# Mutating a nanobody against a ribosomal protein

The target is an L7Ae/L30e/S12e/Gadd45 family ribosomal protein from *Pumilibacter*.

Target sequence: MRRDKAETLIGFAVKAAKTVFGADTLERAKTRYYVIIVCKTASGNTLKKITEIAAQKKTPVIVAENELQYTVGRKNCKVIAITDRQMSEAIMDNLGENYHLINSEVM

Starting nanobody, numbered sequentially rather than by an antibody scheme: EVQLVESGGGLVQAGESLRLSCAASGSLEYLLIMGWYRQPPGKQREGVAAIWSTGSTKYAESVKGRFAISKANAKNTVYLQMNSLRPEDTAVYYCKVEGVKGTYWGQGTQVTVSS

The two are predicted to dock like this:
Amino acid sequence: MRRDKAETLIGFAVKAAKTVFGADTLERAKTRYYVIIVCKTASGNTLKKITEIAAQKKTPVIVAENELQYTVGRKNCKVIAITDRQMSEAIMDNLGENYHLINSEVM
Amino acid sequence: EVQLVESGGGLVQAGESLRLSCAASGSLEYLLIMGWYRQPPGKQREGVAAIWSTGSTKYAESVKGRFAISKANAKNTVYLQMNSLRPEDTAVYYCKVEGVKGTYWGQGTQVTVSS
């Protein structure tokens, strides 16, 4: 059994209440968020909405190959945003093979 | 699926300009970032310029002030205007697009700058 470090860190953010769940909630939220994590299995409408939100807020996006519901302990969760800058940076710096950061690598 | 068609490469003299184009087609509503990368002879591929869907841009330090990235949203096309070209800019230039459904690369276009 292999544990992904990013999954552990996401779990910490959930326990610390530094998260927002779901695309509709993210769209309405006034809280700053620093990374959005979306399952690749999310609906086309959800993926389109996340694309629009991320572009407007200039927020990095991580695409998860695995279902988030087990990592966050929340049934049918396809989208989560992290509202703490340091936790977000730690997650992005520790991505395993099942998590893909959509970002420019231009210096 | 997304297809990318690059154009505009060629052979030029130092100090001259070129404009690269990358036209994207297919399922484009999921794209976040478009950019240009280059691979100089015998070196690793490196980022050159990127533009977010909002119009925000980022440049490699070596090209700032000389290169400009822009996009024509109606045509789903990104451009790289390359001014004051130097022999060190010689490389294969690749268009890259990134979105929530995947990452896509063009096949590359050669830019050669002679002294």

All structures and binding effects here are model predictions, and experiments might disagree.

## Trial 1: Y30S and T54V

The Y30S/T54V variant is predicted to bind less strongly than the starting design, which remains the incumbent. The binder's Tyr30, in CDR1, lies against target Gly44, Leu47 and Lys48, while Thr54, in CDR2, touches target Ala55. Serine covers far less surface than tyrosine, but the variant cannot be placed reliably, and neither mutation can be singled out.

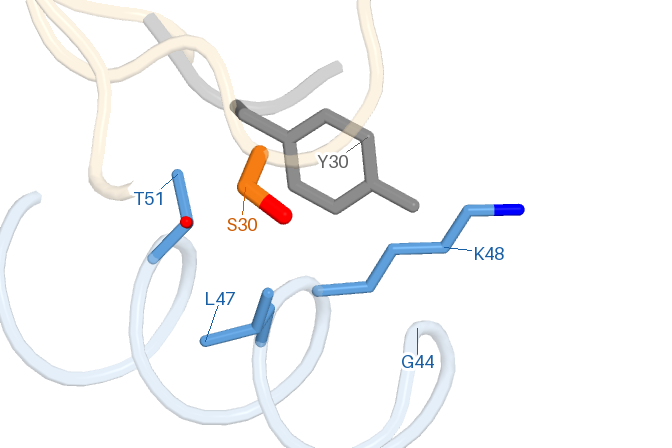
Y30S near target Gly44, Leu47 and Lys48, with the old side chain gray, the new one orange and target residues blue. Only one of the repeated predictions is pictured each time, with dashes for its possible hydrogen bonds; a bond that most other predictions lack is treated as absent in the text.

## Trial 2: Y30A and G99D

Carrying Y30A and G99D, the nanobody is expected to be a much weaker binder than the incumbent. Alanine removes the ring at position 30, and aspartate adds charge in CDR3 where Gly99 grazes target Ile102. Either could hurt, and no dependable binding mode emerges.

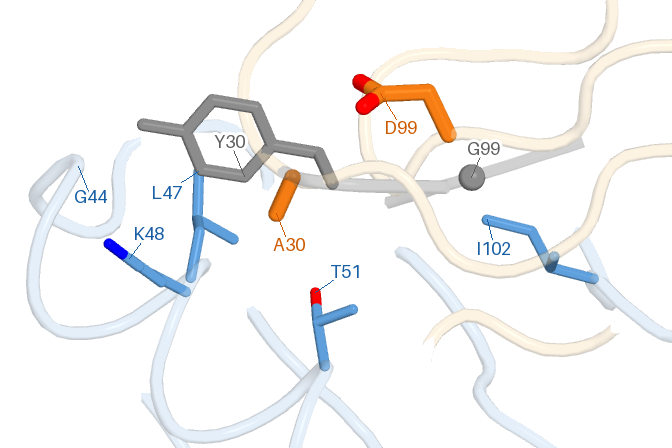
Y30A and G99D with target Gly44, Leu47, Lys48 and Ile102.

## Trial 3: Y30D and Y59L

If Y30D and Y59L are introduced, predicted binding is impaired. The binder's Tyr59, in CDR2, only brushes target Val106, so putting a charge beside target Leu47 in place of Tyr30 seems the likelier cause. The variant's position is too uncertain to confirm this.

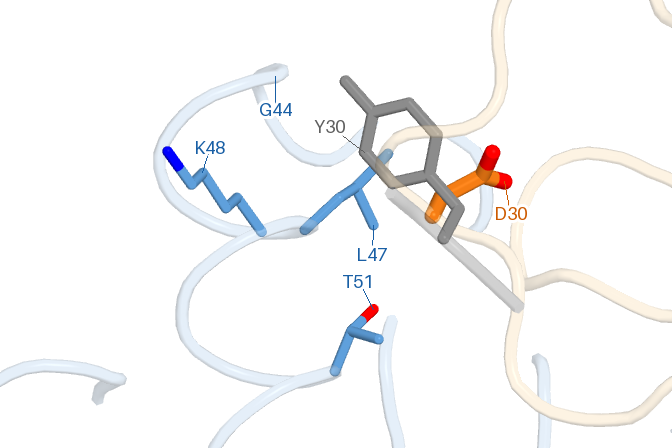
Y30D beside target Gly44, Leu47 and Lys48.

## Trial 4: T54N

The T54N variant is predicted to bind more strongly and becomes the incumbent. Asparagine keeps threonine's contact with target Ala55 and adds a hydrogen bond to its backbone, plausibly because the amide reaches farther than the hydroxyl. The backbone of binder Thr57 also gains a hydrogen bond to target Lys58, and binder Val100 reaches target Val63.

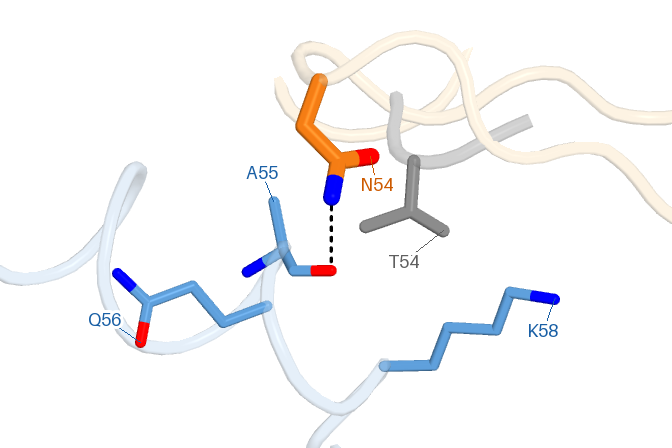
T54N near target Ala55, Gln56 and Lys58.

## Trial 5: V100R

Carrying V100R, the nanobody is a far weaker binder than the incumbent in the model. Val100, in CDR3, rests against target Leu47 and Val63. A long, charged arginine probably suits this hydrophobic patch poorly, although no trustworthy complex is available to show how.

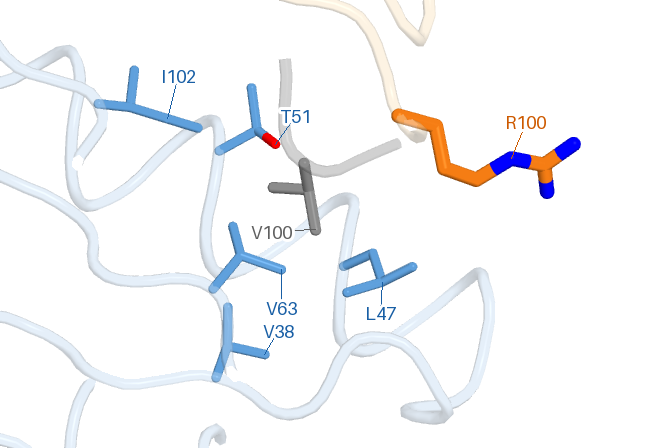
V100R laid onto the earlier design's pose, near target Leu47, Val63 and Ile102.

## Trial 6: Y30F and L32K

If Y30F and L32K are introduced, computed binding is severely impaired. The binder's Leu32, in CDR1, nestles among target Thr51, Ala54, Ala55, Val61 and Ile102. Burying lysine there seems costlier than removing the hydroxyl from Tyr30, but the mutations are not tested apart and the variant's placement is uncertain.

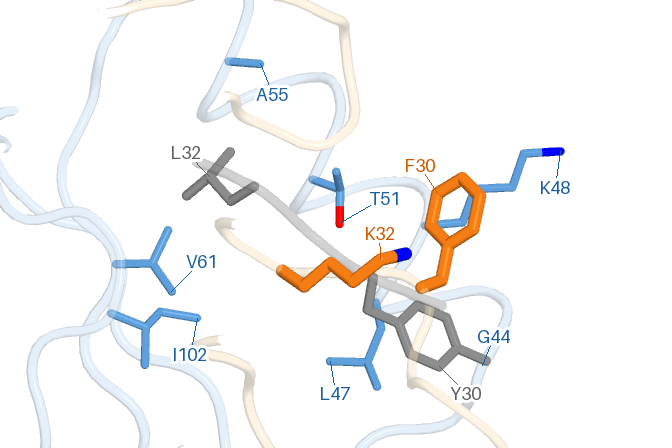
Y30F and L32K with target Leu47, Lys48, Thr51, Ala55 and Val61.

## Trial 7: Y30P

The Y30P variant is predicted to bind much less strongly, with no reliable docking position. This time position 30 changes alone. Proline lacks the ring that covers the target helix at Gly44, Leu47 and Lys48, and it also constrains the backbone, so lost contact and a distorted CDR1 are both possible causes.

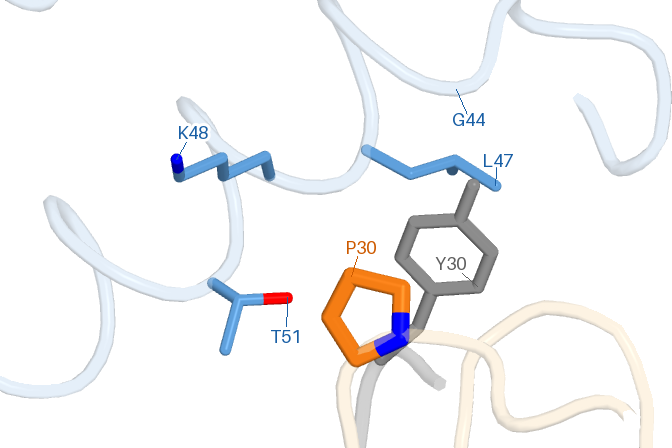
Y30P beside target Gly44, Leu47 and Lys48.

## Trial 8: L32Y and W52N

Carrying L32Y and W52N, the nanobody is expected to be a far weaker binder than the incumbent. Tyrosine may crowd the space Leu32 fills, while asparagine cannot match Trp52, the CDR2 residue spanning target Ala55, Lys58 and Ser104. The model settles on no clear arrangement, and the two effects cannot be separated.

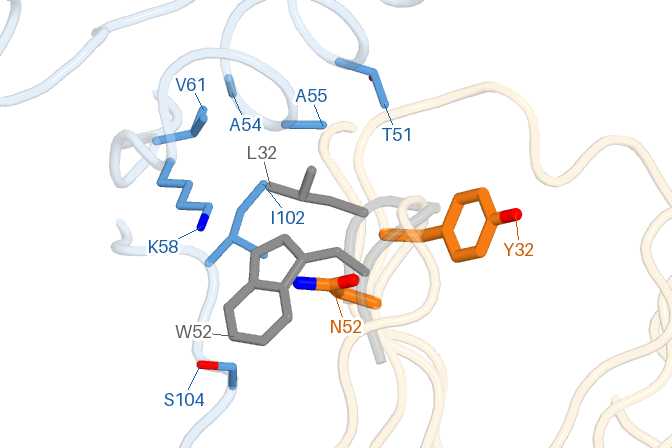
L32Y and W52N with target Thr51, Ala55, Lys58, Val61 and Ser104.

## Trial 9: E98R and V100T

If E98R and V100T are introduced, predicted binding falls sharply. One mutation reverses the charge of CDR3's Glu98, which touches target Ile102. The other brings a hydroxyl to the hydrophobic patch at target Leu47 and Val63. Either may contribute, but the new contacts cannot be determined.

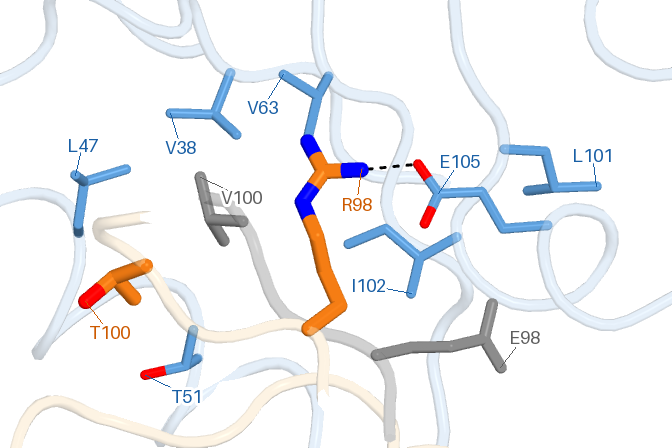
E98R and V100T with target Leu47, Val63, Ile102 and Glu105.

## Trial 10: S56R

The S56R variant is computed to bind much less strongly. Ser56, in CDR2, skims target Ala55 and Lys58, whereas arginine finds no lasting partner. Binder Trp52 loses target Lys58 and Ser104, and the Thr57 backbone bond disappears, despite a new bond from binder Tyr30 to the backbone of target Gly44. A bulky positive group near the target's lysine may displace the loop.

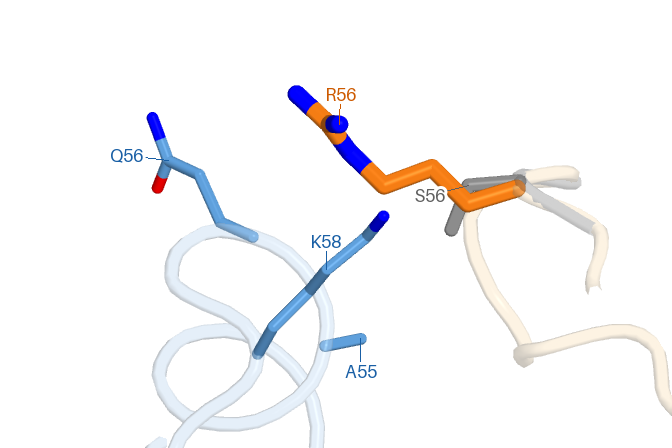
S56R near target Ala55, Gln56 and Lys58.

## Trial 11: A50W

Carrying A50W, the nanobody is predicted to be a much weaker binder than the incumbent. Ala50, in CDR2, just reaches target Ser104 and Val106. Tryptophan presses against Val106, and hydrogen bonds appear to target Asn103 and Glu105. However, binder Ile33 loses target Ile102, binder Trp52 loses target Ser104, and the Thr57 bond breaks. The added bulk apparently disrupts more valuable contacts than it creates.

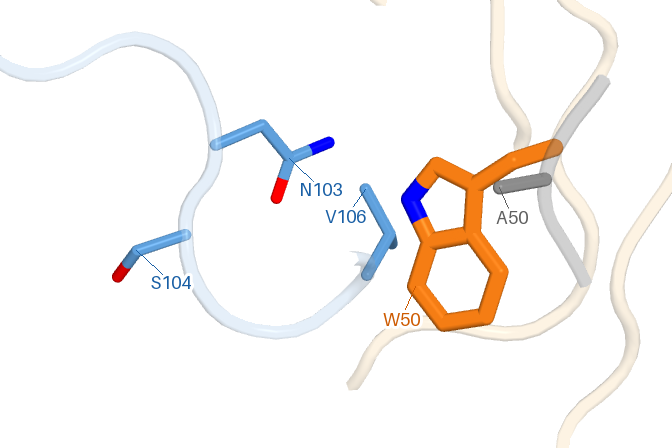
A50W beside target Asn103, Ser104 and Val106.

## Trial 12: K101V

If K101V is introduced, modelled binding is impaired. The binder's Lys101, in CDR3, leans on target Leu47, while valine makes no consistent contact. Reach seems to matter here: lysine's long hydrocarbon stem can touch a surface that a short hydrophobic side chain misses.

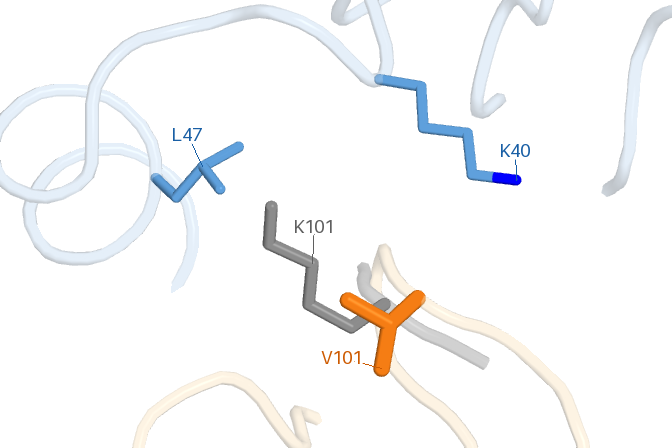
K101V near target Lys40 and Leu47.

## Trial 13: Y30R and V100P

The Y30R/V100P variant is predicted to bind far less strongly. Both mutations replace binder residues touching target Leu47. Arginine brings positive charge near target Lys48, and proline may reshape CDR3, but without a credible complex both explanations remain tentative.

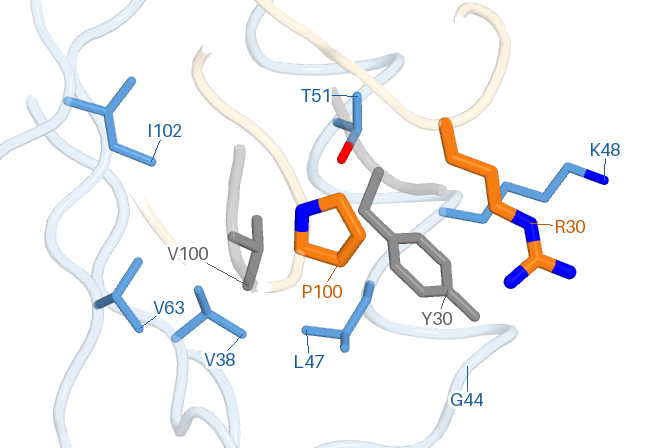
Y30R and V100P laid onto the earlier design's pose, with target Leu47, Lys48 and Val63.

## Trial 14: K58E

Carrying K58E, the nanobody is expected to be a stronger binder than the incumbent, and it takes over with T54N retained. The binder's Lys58, in CDR2, touches target Val106 and hydrogen-bonds to its backbone. Glutamate keeps the touch, bonds to target Ser104 instead and meets the target's own Lys58. Replacing like charges with opposite ones plausibly helps, although no salt bridge is seen.

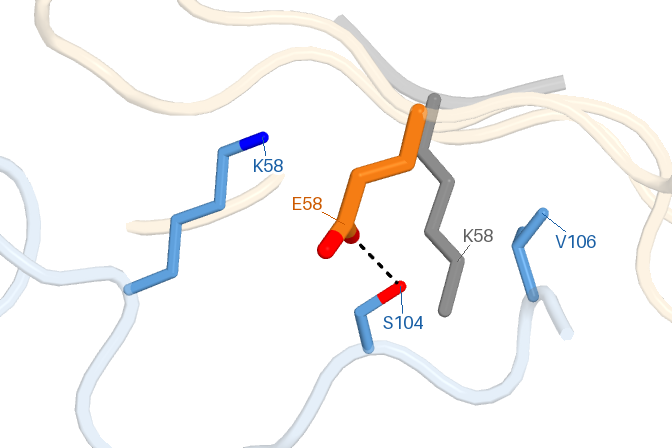
K58E with target Lys58, Ser104 and Val106.

## Trial 15: S56G and V100L

If S56G and V100L are introduced, predicted binding improves, and both join the incumbent. Like the serine before it, binder Gly56 only grazes target Lys58. Leu100 keeps valine's contacts with target Leu47 and Val63 and adds target Ile50 and Thr51. Fuller hydrophobic packing is an appealing explanation, but glycine's flexibility could also contribute, and neither mutation is tested alone.

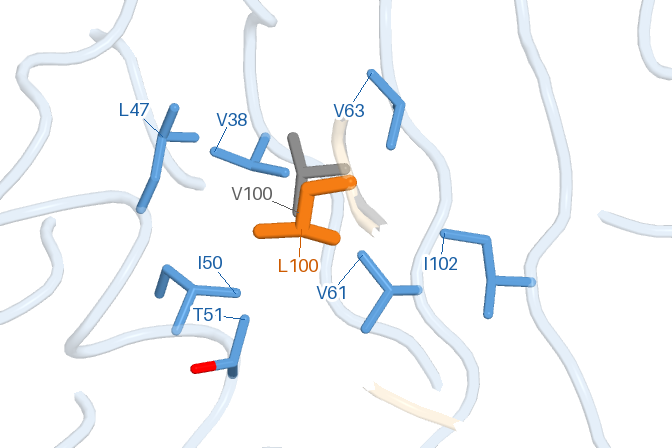
V100L among target Leu47, Ile50, Thr51 and Val63.

## Trial 16: W52G

The W52G variant is computed to bind much less strongly. The binder's Trp52 spans target Ala54, Ala55, Lys58 and Ser104, and glycine holds none of them. Binder Leu32 also loses both alanines, and the Thr57 bond disappears, suggesting that the large ring supports its neighbours as well as covering the target.

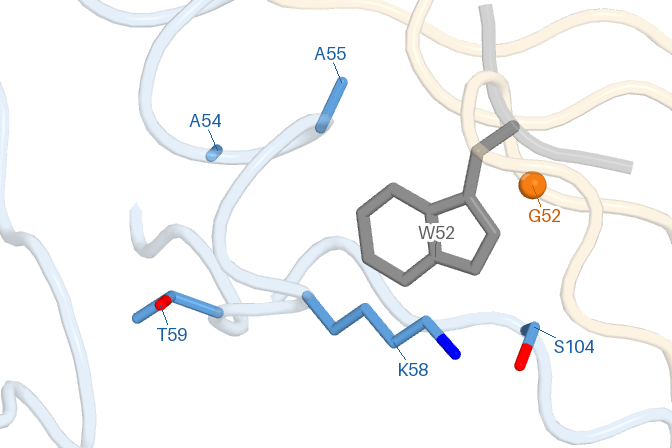
W52G with target Ala54, Ala55, Lys58 and Ser104.

## Trial 17: I33L

Carrying I33L, the nanobody is predicted to bind about as well as the incumbent, which stays. Both side chains at this CDR1 position touch target Ile102, Asn103 and Ser104, as their similar size and chemistry would suggest. Binder Trp52, Glu58 and Leu100 lose some contact without apparent cost.

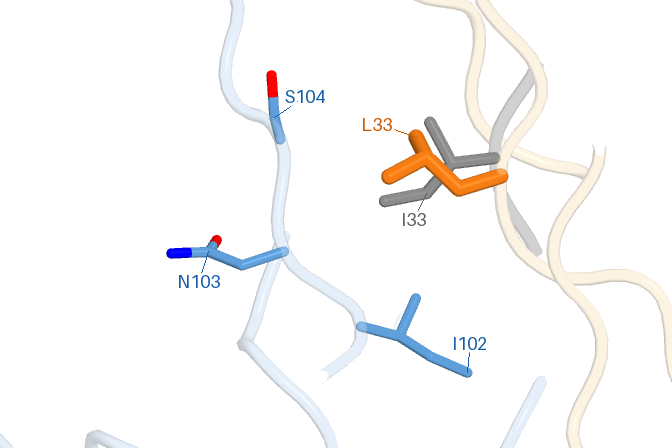
I33L beside target Ile102, Asn103 and Ser104.

## Trial 18: Y30L and G56E

If Y30L and G56E are introduced, predicted binding is impaired. Binder Glu56 forms a salt bridge with target Lys58, which glycine only grazes. However, Leu30 keeps target Leu47 and Lys48 while giving up Gly44, and binder Leu100 loses target Ile50 and Thr51. Poorer coverage of the helix may outweigh the salt bridge, though each mutation's share is unknown.

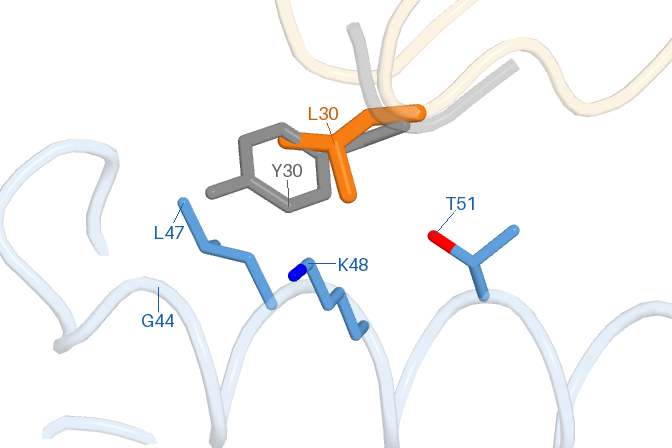
Y30L beside target Gly44, Leu47 and Lys48.

## The final design

The best design is the incumbent from trial 15, carrying T54N, S56G, K58E and V100L. It is predicted to bind far more strongly than the starting nanobody, with a confidently modelled interface.

Final sequence: EVQLVESGGGLVQAGESLRLSCAASGSLEYLLIMGWYRQPPGKQREGVAAIWSNGGTEYAESVKGRFAISKANAKNTVYLQMNSLRPEDTAVYYCKVEGLKGTYWGQGTQVTVSS

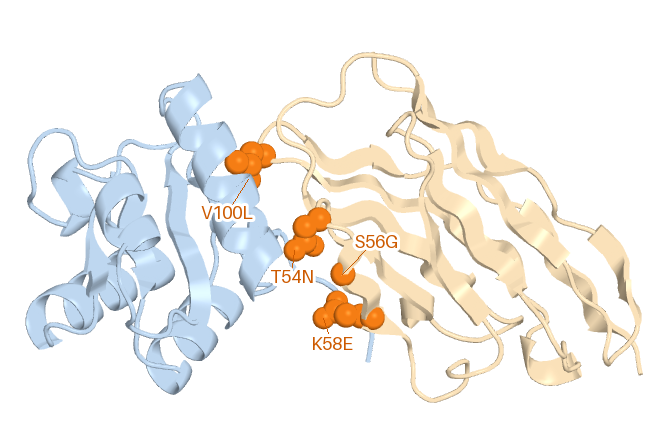
The final complex, with the target pale blue, the binder pale orange and the side chains that differ from the start as orange spheres.

## What this target wants

The predictions favor hydrophobic coverage of the target helix from Gly44 to Ala55 and of nearby Val61, Val63 and Ile102. On the binder, that means tyrosine at 30, leucine at 32 and 100, and a large tryptophan at 52. Every variant replacing Tyr30 or Leu32 fares worse, though nearly all carry a second mutation. Position 33 accepts isoleucine or leucine, and position 101 prefers a long lysine to valine.

Around this core, the model favors Asn54 bonding to the backbone of target Ala55, the Thr57 backbone bonding to target Lys58, and Glu58 bonding to target Ser104. The final complex also has a salt bridge from binder Lys96 to target Glu105, which no trial tests.

The predictions argue for keeping binder positions 50 and 56 small, and against proline at 30, arginine at 100 or removing the ring at 52. They also disfavor positive charge facing target Lys58, and new contacts that come at the expense of the established ones.